# Mutating a nanobody against an EVE domain-containing protein

The target is an EVE domain-containing protein.

Target sequence: MTTIDVMTTADNSASSAAHRYWLMKSEPDECSIDDALAASGATVPWTGVRNYQARNFMRDEMRIGDGVLFYHSSCPEPGIAGIAEVASGTRTDPTQFDPQSPYVDPKSSPDKPRWLLLDVKALRKTRLLSLGELREHAELANLKVLQRGNRLSITEVDKVDWDCILNLLA

Starting nanobody (both chains are numbered sequentially): EVQLQASGGGLVQPGGSLRLSCAASGITSRIKMMSWYRQAPGKQREVVATITRSGKIKYQDSVEGRFTISRDMAKNTVYLQMNSLKPEDTAVYFCNANNPYFPGLNYWGQGTQVTVSS

Predicted complex (target, then binder):
Amino acid sequence: MTTIDVMTTADNSASSAAHRYWLMKSEPDECSIDDALAASGATVPWTGVRNYQARNFMRDEMRIGDGVLFYHSSCPEPGIAGIAEVASGTRTDPTQFDPQSPYVDPKSSPDKPRWLLLDVKALRKTRLLSLGELREHAELANLKVLQRGNRLSITEVDKVDWDCILNLLA
Amino acid sequence: EVQLQASGGGLVQPGGSLRLSCAASGITSRIKMMSWYRQAPGKQREVVATITRSGKIKYQDSVEGRFTISRDMAKNTVYLQMNSLKPEDTAVYFCNANNPYFPGLNYWGQGTQVTVSS
């Protein structure tokens, strides 16, 4: 790290403050942070979202360049395992029509597809910031993944929480 | 680099049972899905059942309730238990293994014939 990296003015942060931040859950047996980093361009299509609120986040609110906490779920050691970013707008999730896929939806049709995906680019693998460790940080009490009964695979992360998490991963 | 060895086909009367096996060998750590397909004479190959590494299972409607896919992770082997067999189940059955994030990781075994006739 060099001294050239020093910020020069206090009001030069508007474009970074325009981005939003998200936590996105992936089962590592389907797609781990290592799998995502190994993919072409470190970019994976985020398939298999089958909750309307999460789909609507992708369709209406997530934008290219938004920050992503790559969260491993449904595994022995759940937690934040990497940093990623939104890499595309939405498009039809083809797994809803694929008979081989566990995500096939026979009630969806090509004329009116129910489910969407967007691309996520993995930026780096981090140490595991486990669910247990996240719960030990009182300053993260409002983080949606920590809330009892929250089952959403995509949740928004406030900038304060994002910055806090990034500092913990440093 | 992944080889699939399918076995267990044969001739059986309607109402009978067969168990297919598909053993995977080689570098299997990146395989995320394994499936059974079948192809009847003059028809397109169709998926019958799928099991993912995470344990999700999907069946073709016509076999659900009669066929059971299962996995032995220690042996890298996938099974298809076929009960209440019908003449319409007659086909060559193929094992497939893939990773949907890596199109080049898509492997097929040799077929095994299943014949259901009186």
């Amino acid at each position: 790290m060099t001294t050239i990296d020093v910020m020069t003015t206090a009001d030069n942060s508007a474009s970074s403050a325009a981005h939003r931040y998200w936590l996105m859950k992936s089962e590592p047996d389907e797609c781990s942070i290592d799998d995502a980093l190994a993919a072409s361009g470190a970019t994976v299509p985020w398939t298999g979202v089958r909750n309307y609120q999460a789909r609507n986040f992708m369709r209406d609110e997530m934008r290219i360049g938004d920050g992503v906490l790559f969260y491993h779920s449904s595994c022995p050691e759940p937690g934040i395992a990497g940093i990623a970013e939104v890499a595309s707008g939405t498009r039809t999730d083809p797994t809803q029509f694929d008979p081989q896929s566990p995500y096939v939806d026979p009630k969806s049709s090509p004329d009116k597809p129910r489910w969407l995906l967007l691309d996520v680019k993995a930026l780096r693998k981090t140490r595991l910031l486990s669910l247990g460790e996240l719960r030990e940080h009182a300053e993260l009490a409002n983080l949606k993944v920590l809330q009892r009964g929250n089952r959403l695979s995509i949740t928004e992360v406030d900038k304060v929480d994002w910055d806090c998490i990034l500092n913990l991963l440093a | 680099e992944v080889q699939l060895q399918a076995s267990g086909g044969g001739l059986v009367q309607p109402g009978g049972s067969l168990r297919l096996s598909c053993a995977a060998s080689g570098i299997t750590s990146r395989i995320k899905m394994m499936s059974w397909y079948r192809q009847a004479p003059g028809k397109q190959r169709e998926v019958v059942a799928t099991i993912t590494r995470s344990g999700k299972i999907k069946y073709q409607d016509s076999v659900e309730g009669r066929f059971t896919i299962s996995r032995d992770m220690a042996k890298n082997t996938v099974y298809l238990q076929m009960n209440s067999l019908k003449p319409e189940d007659t086909a060559v059955y193929f094992c497939n293994a893939n990773n949907p994030y890596f199109p080049g990781l898509n492997y097929w075994g040799q077929g095994t014939q299943v014949t259901v006739s009186s």

All structures and binding outcomes here are computed, not measured, and reflect how a model scores the interface.

## 1. Lys32Glu/Ser54Thr

Binder Lys32 lies against target Asp29 and Glu30 and forms a salt bridge with Asp35, while binder Ser54 hydrogen-bonds to target Glu27 and Glu30. The double mutant is predicted to bind far worse. It cannot be placed reliably. Charge repulsion from the new glutamate is plausible, although the threonine may contribute.

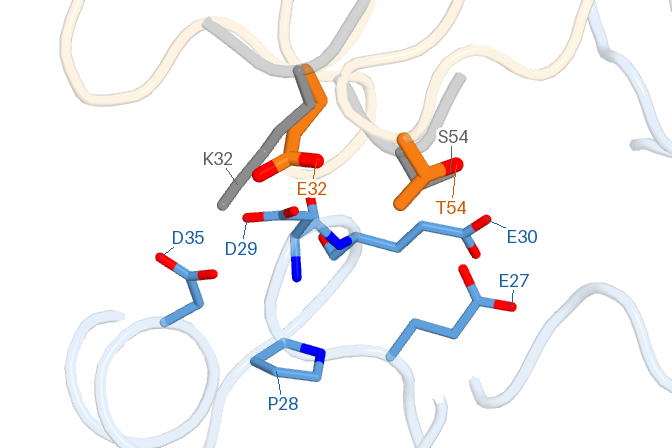
Lys32Glu/Ser54Thr on the earlier pose, with old side chains gray, new ones orange, and target Glu27, Asp29, Glu30 and Asp35 blue. Throughout, dashed lines are the polar contacts of just the one model drawn; some don't hold up in repeat predictions, and the text doesn't count them.

## 2. Arg53Lys

Arg53, in the binder's CDR2 loop, touches target Asp29. Lysine is expected to enhance affinity, and this design becomes the running best. Both the contact and the positive charge persist, so neither explains the gain.

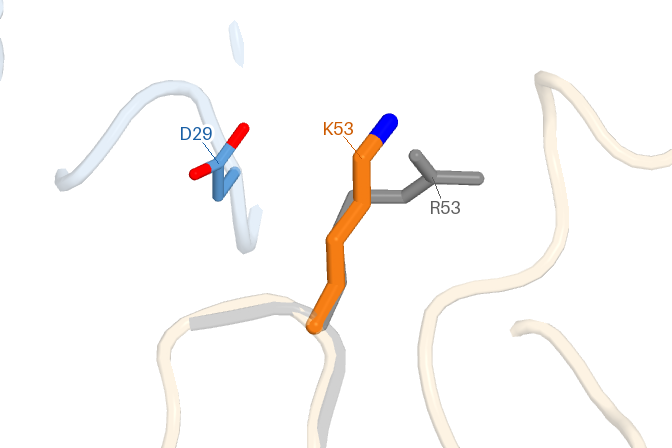
Arg53Lys beside target Asp29.

## 3. Met33Trp/Ser35Thr

Both CDR1 residues rest against target Gln100, and Ser35 also hydrogen-bonds to it. The pair is predicted to be advantageous and is carried forward. Trp33 spans target Gln100, Ser101 and Pro102, and Thr35 keeps the hydrogen bond, though Gln100 loses packing from binder Tyr37 and a hydrogen bond from binder Asn98. The broad indole ring may help, but the two mutations cannot be credited separately.

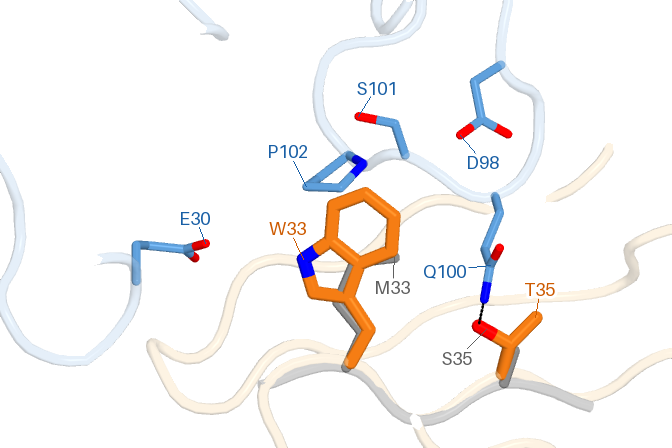
Met33Trp/Ser35Thr with target Gln100, Ser101 and Pro102.

## 4. Lys58Ile

Binder Lys58 leans on target Val104. With isoleucine, the design is predicted to bind much more weakly than the running best. Ile58 touches both Val104 and Pro102 of the target, so lost contacts are not the explanation. Removing a positive charge near an acidic site may be.

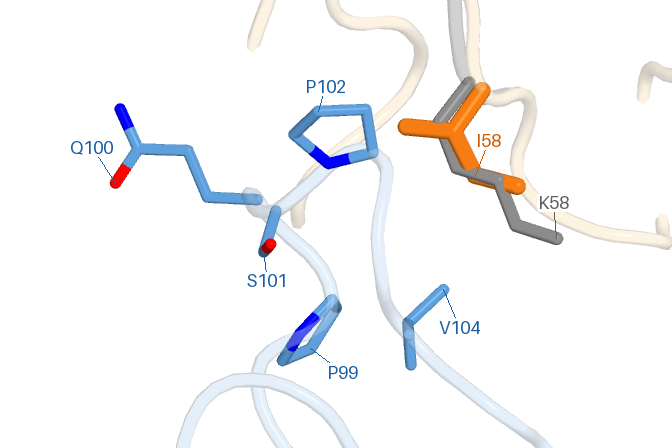
Lys58Ile near target Pro102 and Val104.

## 5. Lys56Asn

Binder Lys56 forms salt bridges with target Glu27 and Glu30 and lies along target Pro102 and Tyr103. The mutation is expected to reduce affinity greatly. Asn56 makes only a hydrogen bond to Glu30, while binder Lys58 now reaches Pro102. A short, neutral amide probably replaces neither lysine's charge nor its hydrocarbon stem.

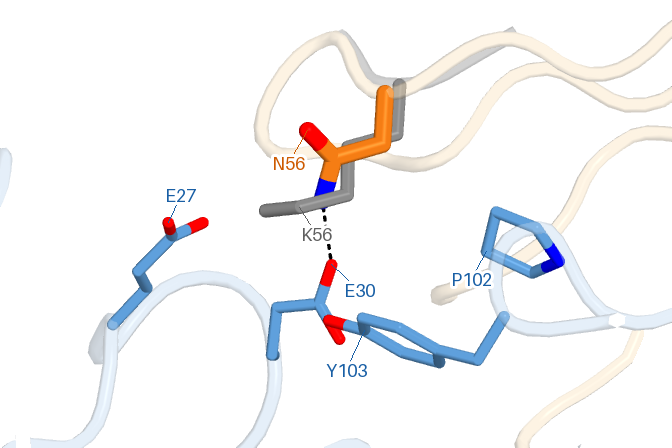
Lys56Asn among target Glu27, Glu30, Pro102 and Tyr103.

## 6. Thr35Asn

Binder Thr35 sits against target Gln100 and hydrogen-bonds to it. Asparagine is predicted to be severely damaging. No dependable pose emerges. Since serine and threonine both fit here, the space may suit a small hydroxyl side chain better than an amide.

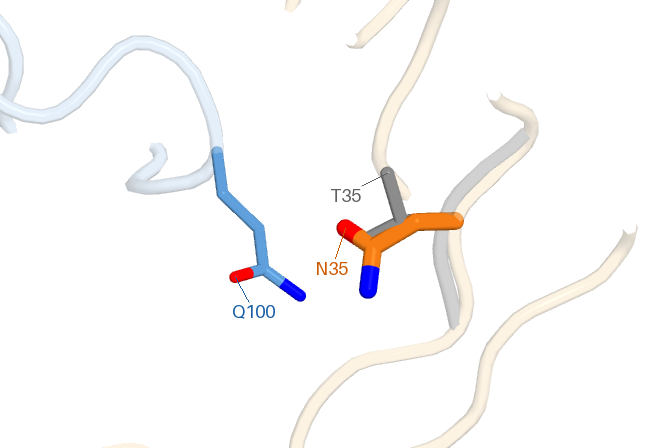
Thr35Asn overlaid on the earlier pose, beside target Gln100.

## 7. Trp33Leu/Phe102Thr

Binder Trp33 covers target Gln100 through Pro102, and binder Phe102, in CDR3, meets target Ala38 and Ala39. This variant is far inferior by the score. Its placement is uncertain. Shrinking two aromatic side chains likely removes useful packing, in proportions this step cannot reveal.

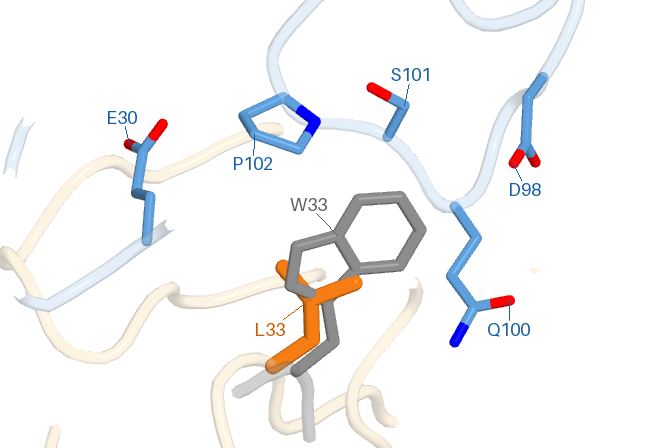
Trp33Leu with target Gln100, Ser101 and Pro102.

## 8. Lys53Arg/Lys56Asn

Binder Lys53, next to target Asp29, reverts to arginine, while asparagine replaces the lysine paired with target Glu27 and Glu30. The combination is predicted to bind far worse. There is no trustworthy pose to inspect, but the result agrees with steps 2 and 5, where each position separately favors lysine.

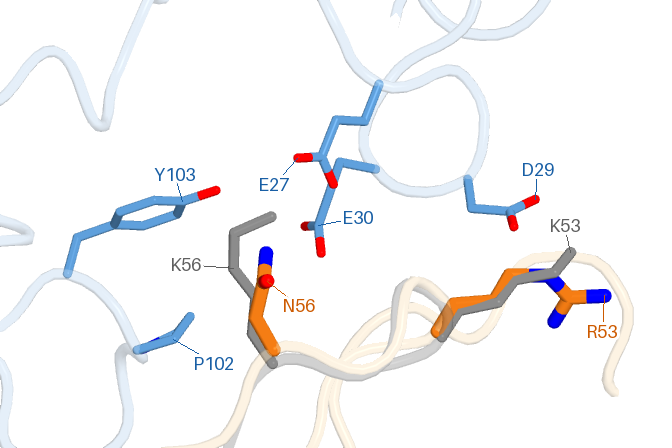
Lys53Arg/Lys56Asn near target Glu27, Asp29 and Glu30.

## 9. Trp33Ile

The ring of binder Trp33 extends over target Gln100, Ser101 and Pro102. Isoleucine is expected to reduce affinity sharply. It only grazes Gln100, although binder Tyr37 regains its packing there. A compact, branched side chain seems unable to cover this stretch of loop.

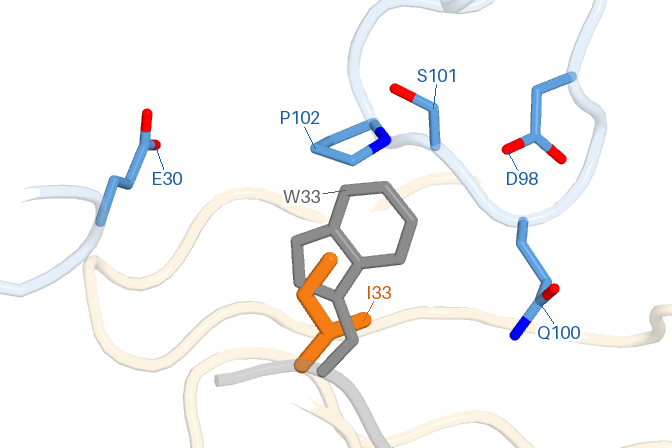
Trp33Ile facing target Gln100, Ser101 and Pro102.

## 10. Tyr101Arg

Binder Tyr101, in CDR3, nestles against target Cys31, Val44 and Pro45. The arginine variant is predicted to bind much more weakly.

The pose shifts. Arg101 forms a salt bridge with target Glu30, hydrogen-bonds to Ser26, touches Cys31 and Trp46, and makes a backbone hydrogen bond with Thr47. Further hydrogen bonds appear at target Pro28 and Asp29. However, binder Trp33 leaves target Gln100 and Ser101, and binder Thr35 loses its hydrogen bond to Gln100. The new polar contacts apparently do not repay the loss of aromatic packing and the looser hold on that loop.

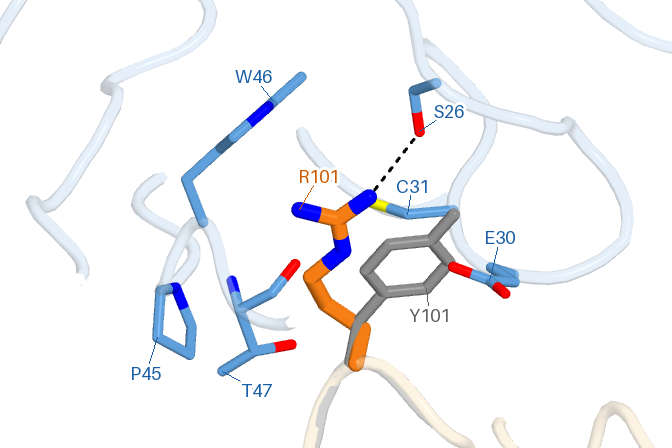
Tyr101Arg with the old binder laid onto the new pose, near target Ser26, Glu30, Cys31, Trp46 and Thr47.

## 11. Trp33Leu

Leucine again replaces the binder tryptophan lying across target Gln100 through Pro102, this time alone. The change is predicted to be highly damaging. Leu33 retains only Pro102, while binder Asn98 recovers a hydrogen bond to Gln100. As with isoleucine, hydrophobicity without breadth appears insufficient.

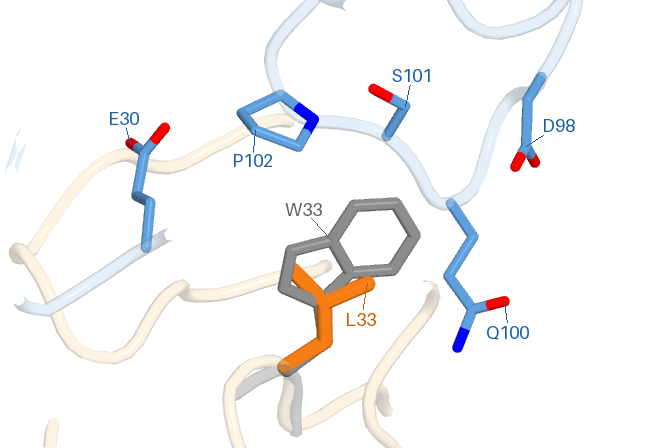
Trp33Leu alongside target Gln100, Ser101 and Pro102.

## 12. Tyr101Asn/Phe102Pro

Binder Tyr101 contacts target Cys31, Val44 and Pro45, and its neighbor Phe102 contacts target Ala38 and Ala39. By the score, the double mutant is far inferior. The model settles on no reliable arrangement. Losing both rings probably uncovers this nonpolar surface, and proline may also distort CDR3.

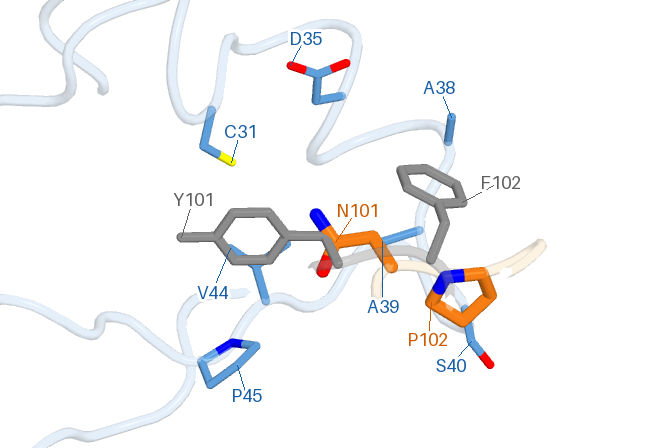
Tyr101Asn/Phe102Pro on the earlier pose, with target Cys31, Ala38, Ala39, Val44 and Pro45.

## 13. Lys56Leu

Binder Lys56 pairs with target Glu27 and Glu30 while touching target Pro102 and Tyr103. The leucine variant is predicted to bind worse. It keeps the packing but loses the salt bridges. The penalty is milder than for asparagine, which loses both, suggesting that lysine's stem and charge each contribute.

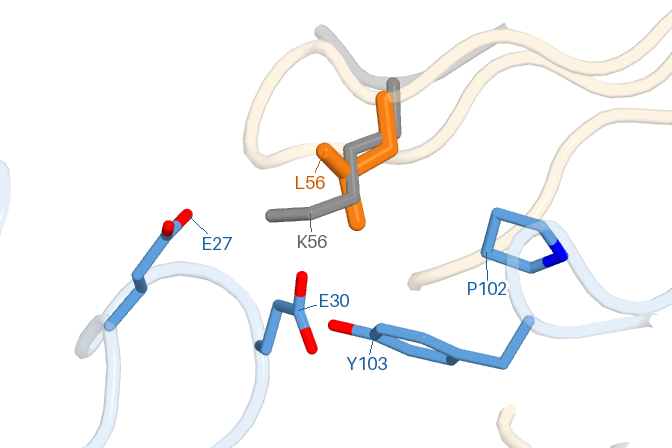
Lys56Leu among target Glu27, Glu30, Pro102 and Tyr103.

## 14. Trp33Ala/Lys58Ile

Binder Trp33 and Lys58 engage the same target loop, at Gln100 through Pro102 and at Val104 respectively. Together the mutations are expected to reduce affinity substantially. The new contacts cannot be assigned with confidence. Lys58Ile is already costly alone, and alanine presumably covers even less of the loop than leucine.

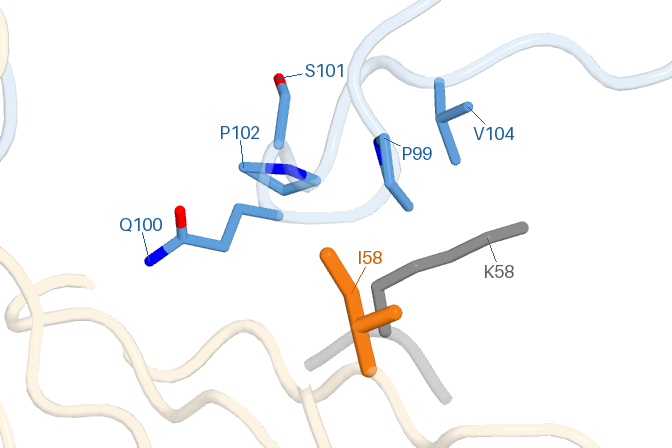
Lys58Ile beside target Pro102 and Val104.

## 15. Lys58Arg

In the running best, binder Lys58 touches target Val104. Arginine is predicted to be tolerated, with essentially no change, so lysine stays. Arg58 preserves the contact. Set against the isoleucine result, this suggests a preference for a long, positively charged side chain.

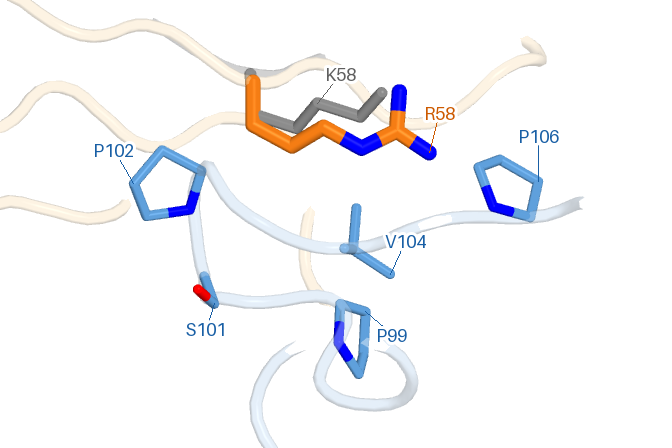
Lys58Arg near target Pro102, Val104 and Pro106.

## 16. Ser54Lys

Binder Ser54 sits by target Glu27 and Glu30, hydrogen-bonding to both in the starting design. With lysine here, the nanobody is predicted to bind far worse. Its position on the target is unresolved. Despite the complementary charge, lysine may be too large, a reading compatible with the threonine-containing variant of step 1.

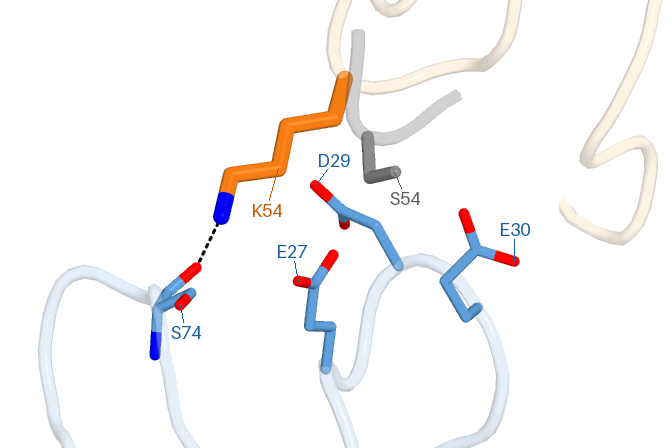
Ser54Lys with target Glu27, Asp29 and Glu30.

## 17. Asn98Lys

Binder Asn98, in CDR3, makes only glancing contact with target Gln100. The lysine variant is predicted to bind more tightly and becomes the running best. Lys98 hydrogen-bonds to Gln100, which gains packing from binder Tyr37 and loses it from binder Thr50. The longer side chain probably reaches the glutamine more easily.

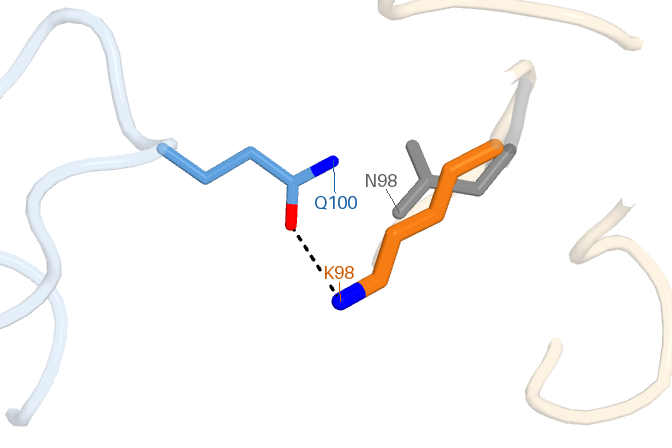
Asn98Lys beside target Gln100.

## What the predictions favor

The best design overall carries Met33Trp/Ser35Thr/Arg53Lys/Asn98Lys and is predicted to bind far better than the start, with a confidently modelled interface.

Final sequence: EVQLQASGGGLVQPGGSLRLSCAASGITSRIKWMTWYRQAPGKQREVVATITKSGKIKYQDSVEGRFTISRDMAKNTVYLQMNSLKPEDTAVYFCNAKNPYFPGLNYWGQGTQVTVSS

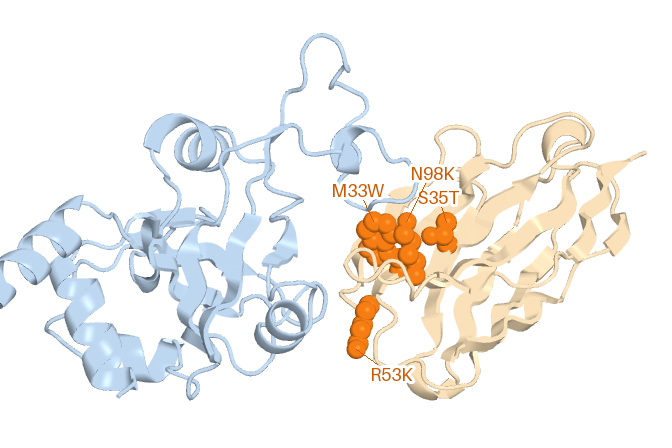
The final complex, with the target pale blue, the binder pale orange and the mutated side chains as orange spheres.

The modelled interface centers on target Gln100. Binder Thr35, Tyr37, Asn96 and Lys98 hydrogen-bond to it, Thr50 holds its backbone, and Val47 rests against it. Here the predictions favor a broad aromatic ring at binder position 33, a small hydroxyl side chain at 35 and a long hydrogen-bond donor at 98.

The target's acidic Glu27, Asp29, Glu30 and Asp35 are met by binder lysines 32, 53 and 56, with a small serine at 54. Nearby, binder position 58 accepts lysine or arginine. The nonpolar surface of target Cys31, Ala38, Ala39, Val44 and Pro45 favors the binder's aromatic residues at 101 and 102.

The predictions argue against shrinking these rings, removing the positive charge at binder position 56 or 58, or enlarging residue 54. They also caution against adding positive charge indiscriminately: it is favored at binder position 98, but not in place of Ser54 or Tyr101.